# Substitutions in an antibody Fv against a CdiA-CT protein

The target is a bacterial CdiA-CT RNase A domain-containing protein.

Target sequence: MLTRSATYPDRETAQWATQAVVSQNEQLVHRWLTRADRERLTIEAHWPSRAEPVGQVLPQATMLAGHPPVDVRAARVVLKRAPDSALGFTVHATFPILP

Starting Fv, with VH and VL each numbered sequentially: VH: EVQLVESGGGLVQPGGSLRLSCAASGFDVYYDDIHWVRQAPGKGLEWVAYISLLFDSTSYADSVKGRFTISADTSKNTAYLQMNSLRAEDTAVYYCAREDNVASAYDPNPDLHSRFYWGQGTLVTVSS VL: DIQMTQSPSSLSASVGDRVTITCRASQSIYNDLAWYQQKPGKAPKLLIYSASTLESGVPSRFSGSRSGTDFTLTISSLQPEDFATYYCQQYNTYRLTFGQGTKVEIK

Modelled complex:
């Protein structure tokens, strides 16, 4: 799916989704942190039963047809190693996705 | 469905130039990494170049560094390989490949991994 | 660069045979190894990633394993459609490297 935009509705939702992706993948994050290689980790999580969407995605086909963005209940987070930080990583990117 | 379609291959003389295209569908080239990998006739696979738009990063095999340039255009969802100063040893089928490095606790075997999706390739023949 | 030493370069086998192909990495790559099948005129087809995880739709007769930097692809009972060239690939670094390939031929 070609995606032309992906937006969270507000900072609170972005923080929730980002923290949820990291926490739900905690064992993967820990495993990544114990390695000495791979500067980046990309993880995702899905919440199909969540009452409210976490954001909106605009696929190219939807845009070209003149339709509004699609509500989504999933997010992806890209982490980058930051050995001098308390967590050992920083959030490089976070965005809602069509699962 | 993830699909990659290479185009732009053909016959070119040594010293010539050619631009390959990798038209992607089913994913966004901005978020996923794209590689070019080539295979000379009767030979194995050789990595050529890599681009990550998200990290503003490119890299090249030593054999092509300074001659080849990888790029991408998000508006067309297409990656490119500009090949200059072509040599006979550049003769190969050129594949583009999407690297899906997304990990999830929901994967059947949740671990750090990458899965590569390949196009069908485009033939470049460099002949004097 | 990480060198992938694949063996054997070719083998002959009969339908029903157990086939084993090995790759050795020149340094630790953890489980960042994939196995591919390639038939003439076709792109490589992913069989296994993460050293041992079977790609969706790949028959269970294919399996992969790791011991340190040694990686093994096993076909438990060779089928007619399995005659092809097999490659290992490391993806521990963005500078991907491949084994030289193993051609599996009908005996």
């Amino acid at each position: 799916m070609l995606t032309r935009s992906a937006t969270y509705p507000d900072r609170e939702t972005a923080q929730w989704a980002t923290q949820a992706v990291v926490s739900q993948n905690e064992q993967l994050v820990h495993r990544w942190l114990t390695r000495a290689d791979r500067e980046r980790l990309t993880i995702e999580a899905h919440w199909p039963s969540r009452a409210e969407p976490v954001g909106q995605v605009l696929p190219q086909a939807t845009m070209l047809a003149g339709h509004p963005p699609v509500d989504v209940r999933a997010a992806r987070v890209v982490l980058k190693r930051a050995p001098d930080s308390a967590l050992g990583f920083t959030v490089h990117a976070t965005f809602p996705i069509l699962p | 469905e993830v699909q990659l379609v290479e185009s732009g291959g053909g016959l070119v003389q040594p010293g010539g130039s050619l631009r390959l295209s990798c038209a992607a569908s089913g994913f966004d080239v901005y978020y996923d990494d794209i590689h070019w990998v080539r295979q000379a006739p009767g030979k194995g696979l050789e990595w050529v170049a890599y681009i990550s738009l998200l990290f503003d990063s490119t890299s090249y095999a030593d054999s092509v560094k300074g001659r080849f340039t990888i790029s991408a255009d998000t508006s067309k969802n297409t990656a490119y390989l500009q090949m200059n100063s072509l040599r006979a040893e550049d003769t190969a089928v050129y594949y583009c490949a999407r690297e899906d490095n997304v990990a999830s606790a929901y994967d059947p075997n949740p671990d750090l991994h990458s899965r590569f999706y390949w196009g069908q390739g485009t033939l470049v023949t460099v002949s004097s | 660069d990480i060198q992938m030493t694949q063996s054997p370069s070719s083998l002959s086998a009969s339908v029903g045979d157990r086939v084993t192909i090995t790759c050795r990495a020149s340094q630790s790559i953890y489980n960042d190894l994939a196995w591919y099948q390639q038939k003439p005129g076709k792109a490589p087809k992913l069989l296994i990633y993460s050293a041992s995880t079977l790609e969706s739709g790949v028959p269970s007769r294919f399996s992969g394993s790791r011991s340190g930097t040694d990686f093994t692809l096993t076909i438990s009972s060779l089928q007619p459609e399995d005659f092809a060239t097999y490659y290992c690939q490391q993806y521990n670094t963005y500078r991907l490297t491949f084994g030289q390939g193993t051609k599996v031929e009908i005996k």

None of these antibodies has been made or assayed, so every structure and binding effect is a prediction.

## The loops around target R38 and the nearby helix

What do VH S52D and VL N92K do together? They are predicted to stabilize the complex. VH S52 only grazes target R40, whereas aspartate forms a salt bridge with it. VL K92 trades a hydrogen bond to target D37 for packing there and a backbone hydrogen bond to target R38. This round cannot separate the substitutions. Both enter the parent, the best design so far, on which each new round builds.

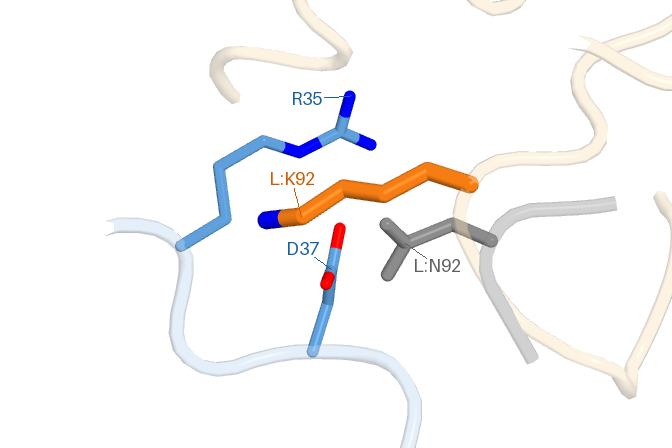
VL N92K near target R35 and D37, with the old side chain gray, the new one orange and target residues blue. The close-ups each come from a single predicted structure, whose polar contacts are dashed; the text goes by what most predictions agree on, which may be fewer bonds.

How does VL Y94D fare? Predicted stability is about the same, and the parent stays. Tyrosine rests against target R38, while the shorter aspartate hardly reaches it and forms no salt bridge despite its opposite charge.

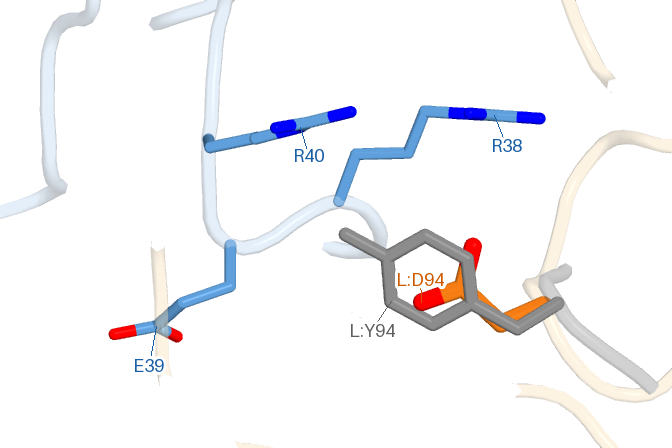
VL Y94D beside target R38, E39 and R40.

What follows from VH L112H? It is predicted to destabilize the complex and is dropped. Leucine nestles among target L28, R31, W32 and R35. Histidine exchanges these for target L41, and VH A105 loses its packing against target N25. A flat, polar ring probably fits poorly among these hydrophobic groups and arginine stems.

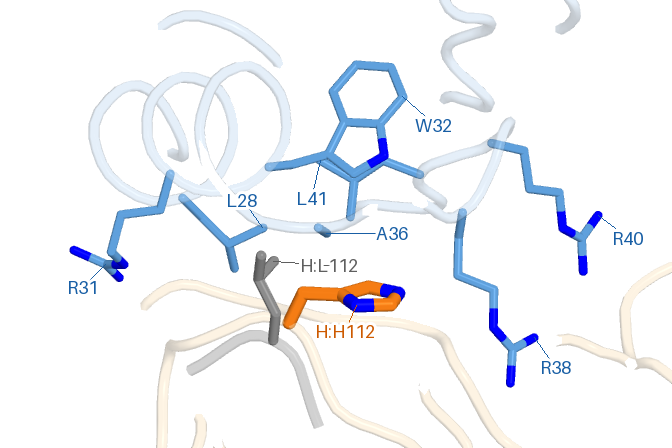
VH L112H with target residues including L28, R31, W32 and L41.

What happens with VH E99P? The substitution is predicted to destabilize the complex greatly, so glutamate stays. Its salt bridge to target R38 disappears, and proline makes no lasting contact. Other contacts shift, with VL K92 losing its backbone hydrogen bond to that arginine and VH Y106 gaining a hydrogen bond to target Q24. Both the missing charge and proline's constraint on the loop may contribute.

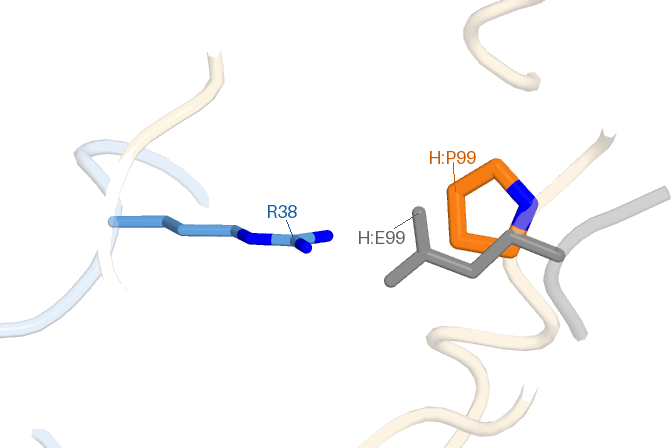
VH E99P next to target R38.

## The target's N-terminus

Does VH D28S make a difference? The modelled complex is about as stable as before, and the parent is retained. Aspartate lies against target L2, while serine only brushes it, suggesting that this contact contributes little.

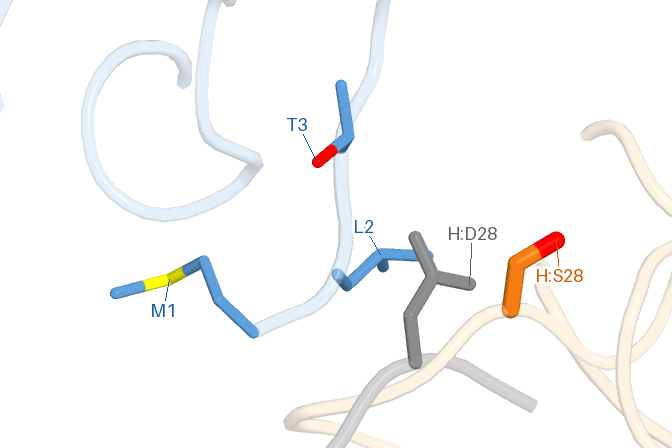
VH D28S near target M1, L2 and T3.

## CDR-H3 and the light-chain loops

What comes of pairing VH L112I with VL D32R? Predicted stability holds level, and neither is adopted. Isoleucine keeps target R31 and W32, leaves L28 and R35, and reaches L41. VL D32 forms a salt bridge with target R35 but sits near the like-charged target D37. Arginine reverses that arrangement, so it may simply exchange one mix of attraction and repulsion for another.

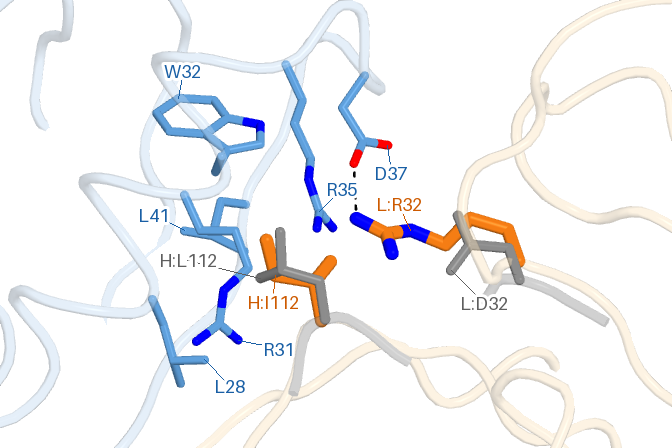
VH L112I and VL D32R amid target L28, R31, W32, R35, D37 and L41.

How does VH N101D compare with the parent? It is predicted to stabilize the complex and is carried forward. Asparagine hydrogen-bonds to target R40. Aspartate, nearly the same shape, makes a salt bridge there and adds a hydrogen bond to target T42. VH L54 also gains packing against target H92. The likely benefit is a complementary charge with no extra bulk.

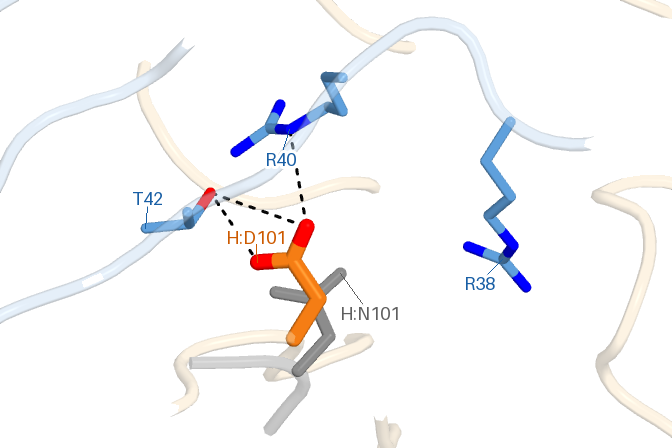
VH N101D with target R38, R40 and T42.

What about VH Y106V with VL K92Y? The pair has no clear predicted effect and is set aside. Valine gives up a faint contact with target Q24. VL Y92 preserves lysine's packing against target D37 and its backbone hydrogen bond to R38, and also touches target R35.

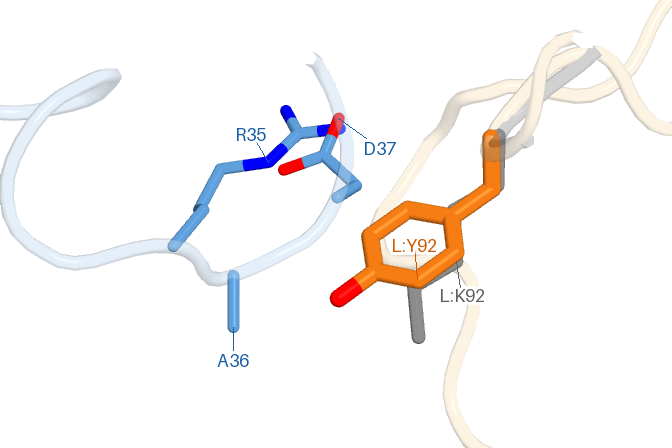
VL K92Y beside target R35, A36 and D37.

Does VL T53N change anything? Computed stability is essentially unchanged, and threonine stays. Neither side chain at this CDR-L2 position keeps contact with the target.

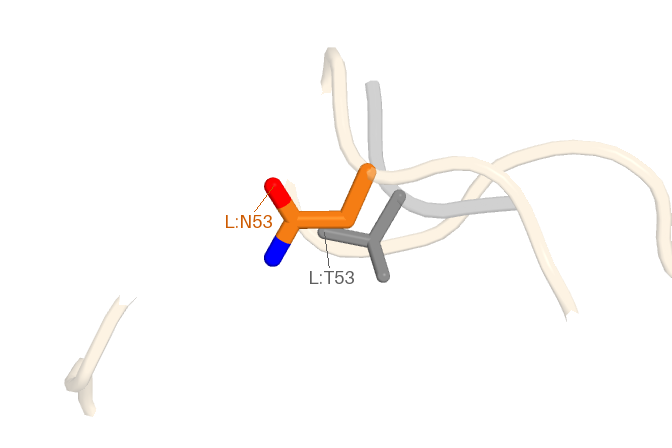
VL T53N, with no target residue close enough to be drawn.

What does VH D101L do? It is predicted to destabilize the complex severely and is rejected. Leucine lies against target R38 and L41 and makes a backbone hydrogen bond with T42, but the salt bridge to target R40 is gone. In CDR-H2, VH L54 loses its backbone hydrogen bond to target H92, and VH F55 parts from target V78. New packing apparently cannot replace a polar partner for target R40.

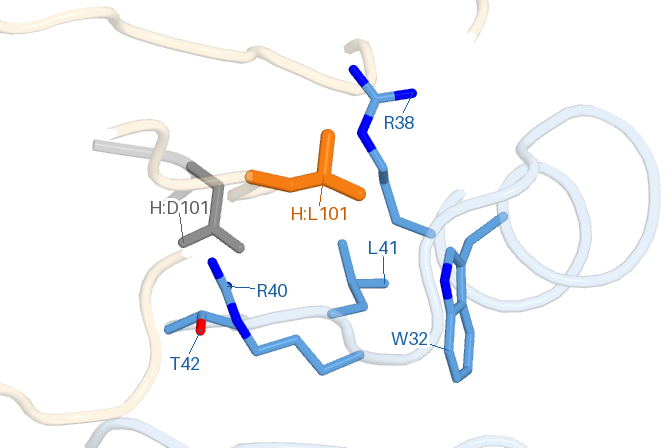
VH D101L among target W32, R38, R40, L41 and T42.

How do VH L112T and VL D32A fare together? They are predicted to destabilize the complex, and the parent stands. Threonine replaces leucine's broad packing with a hydrogen bond to target R35, while alanine abandons the salt bridge to that arginine. A new bridge from VH D111 to target R35 evidently does not compensate. Either substitution, or both, could be responsible.

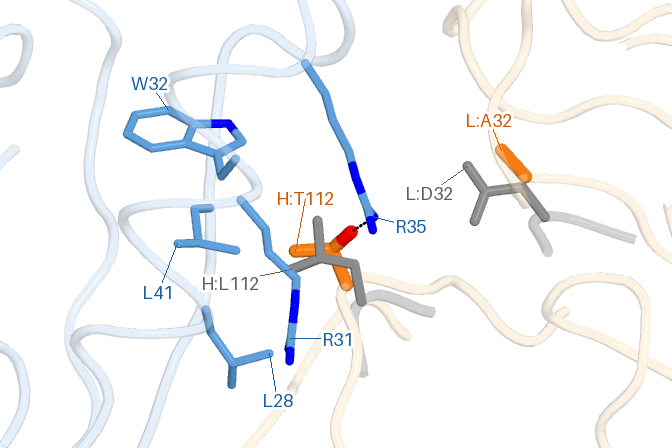
VH L112T and VL D32A near target L28, R31, W32, R35 and L41.

What if VH G26K accompanies VH D101L? The combination is predicted to destabilize the complex greatly and is discarded. Lysine keeps glycine's backbone hydrogen bond with target M1. Leucine touches target R38, but again the R40 salt bridge and the same CDR-H2 contacts are lost. Since VH D101L alone causes a large predicted loss, it probably explains this round too.

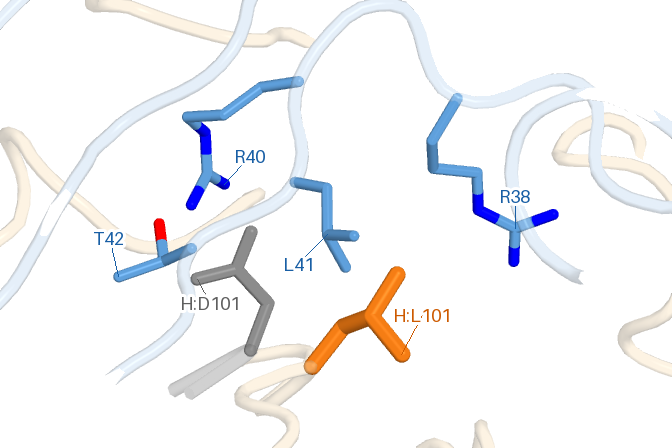
VH D101L with target R38, R40, L41 and T42.

What is the effect of the reversion VL K92N? Predicted stability barely moves, so the parent keeps lysine. Asparagine recovers its hydrogen bond to target D37 in place of lysine's packing there and backbone bond to target R38. This suggests that VH S52D supplies most of the first round's gain, although the parent now also carries VH D101.

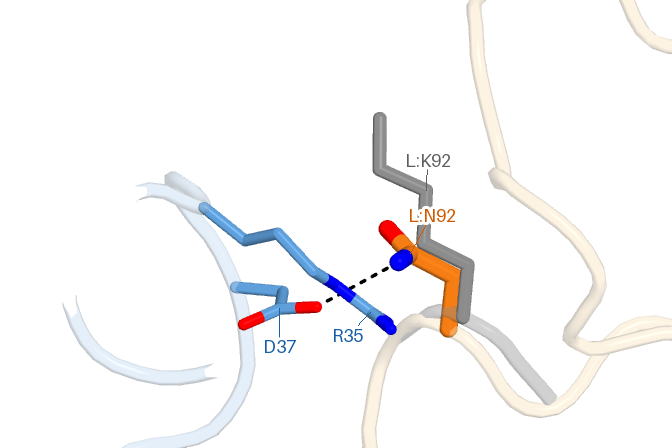
VL K92N near target R35 and D37.

## Around target L28, R38 and the T42 strand

Where do VH S57A and VH A103M lead? They leave predicted stability much as it is and are not kept. VH position 57 has no lasting target contact with either side chain. Methionine preserves alanine's backbone hydrogen bonds with target T42 and E44 and reaches target L41, but VH L112 loses touch with target L28. The packing changes may cancel.

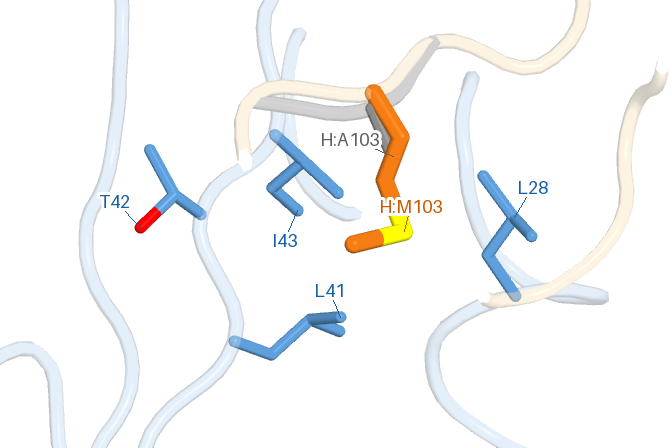
VH A103M beside target L28, L41, T42 and I43.

How does the complex respond to VH Y106N with VH L112I? The predicted effect is neutral, and the parent remains. Asparagine loses tyrosine's glancing contact with target Q24. Isoleucine holds target R31 and W32 but not L28 or R35, while VH P110 gains a backbone hydrogen bond to target R31. Isoleucine again seems tolerated, though it is never tried alone.

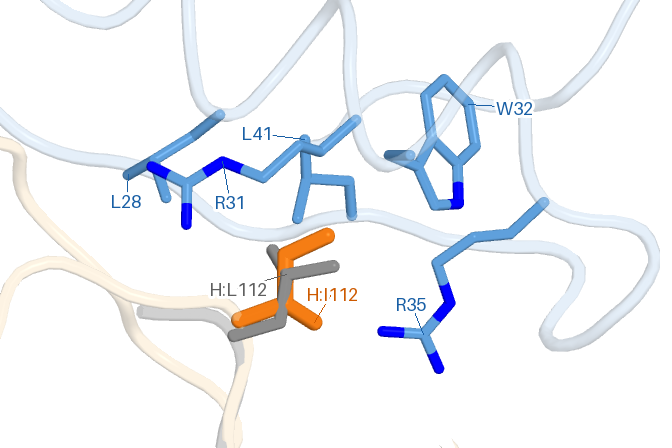
VH L112I among target L28, R31, W32, R35 and L41.

What does VL Y94H bring? No appreciable change in stability is predicted, and tyrosine stays. The smaller histidine ring only skims target R38, against which tyrosine rests.

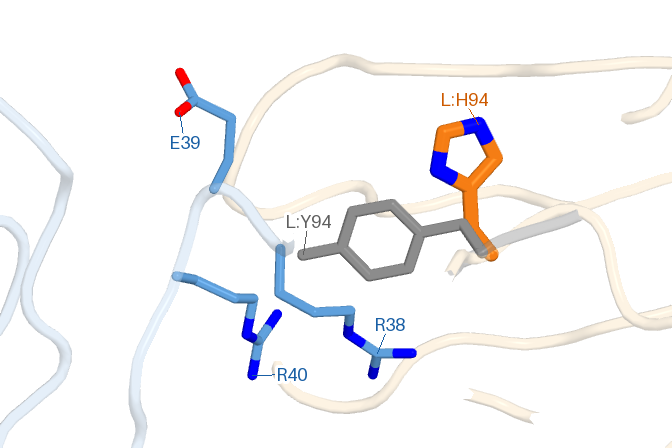
VL Y94H near target R38, E39 and R40.

And VL Y94W? It too is predicted to leave stability about level and is not adopted. Despite its size, tryptophan makes only marginal contact with target R38. Aspartate, histidine and tryptophan all loosen this contact without evident cost, so tyrosine's packing probably matters little.

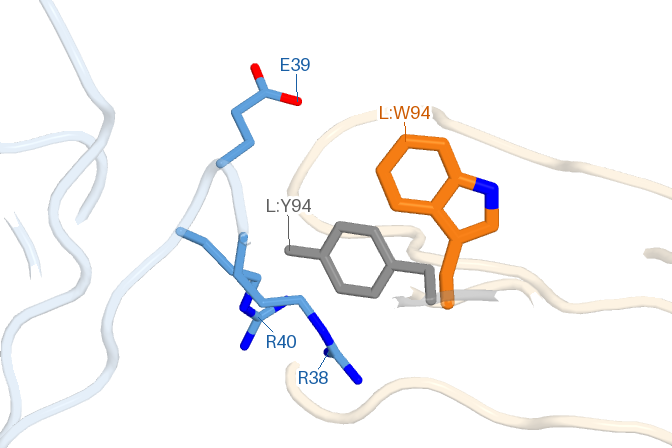
VL Y94W near target R38, E39 and R40.

What results from VH A103V? It is predicted to stabilize the complex and joins the parent. Valine retains the backbone hydrogen bonds with target T42 and E44 and adds hydrophobic contact with target L28. Its short, β-branched side chain favors an extended backbone, which may suit pairing with the target strand. Unlike methionine, it also leaves the contact between VH L112 and target L28 intact.

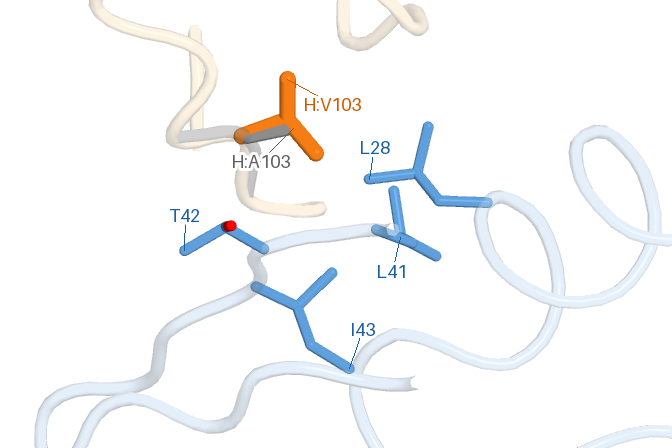
VH A103V with target L28, L41, T42 and I43.

## The whole interface

The best design carries VH S52D, N101D and A103V with VL N92K. Its complex is confidently modelled and predicted to be far more stable than the starting one.

Final Fv: VH: EVQLVESGGGLVQPGGSLRLSCAASGFDVYYDDIHWVRQAPGKGLEWVAYIDLLFDSTSYADSVKGRFTISADTSKNTAYLQMNSLRAEDTAVYYCAREDDVVSAYDPNPDLHSRFYWGQGTLVTVSS VL: DIQMTQSPSSLSASVGDRVTITCRASQSIYNDLAWYQQKPGKAPKLLIYSASTLESGVPSRFSGSRSGTDFTLTISSLQPEDFATYYCQQYKTYRLTFGQGTKVEIK

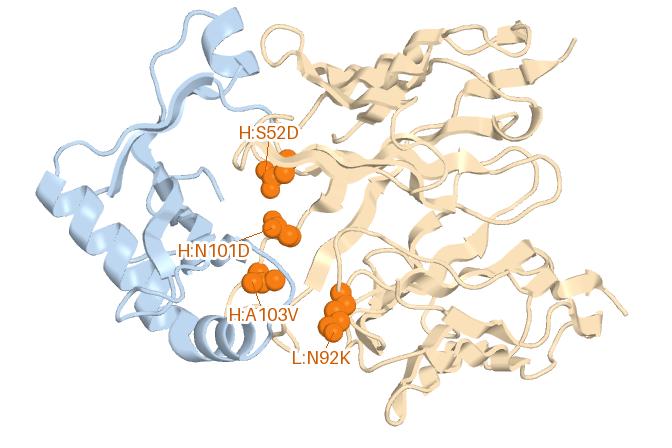
The final complex, with the target pale blue, the binder pale orange and side chains that differ from the start as orange spheres.

The predictions favor acidic side chains within reach of the target's arginines. VH D33, D52 and D101 surround target R40, and VH E99 meets target R38. VH D111 and VL D32 pair with target R31 and R35, respectively.

They also favor aliphatic side chains near target L28 and W32: a compact valine at VH 103, whose backbone pairs with the target strand, and leucine or perhaps isoleucine at VH 112. Hydrophobic VH L54 and F55 cover target V78 and H92, though no round varies them. VH 28 and VL 53, 92 and 94 appear tolerant of the substitutions tried.

The choices to avoid, according to the predictions, are proline at VH 99, leucine at VH 101, histidine at VH 112, and threonine at VH 112 combined with alanine at VL 32.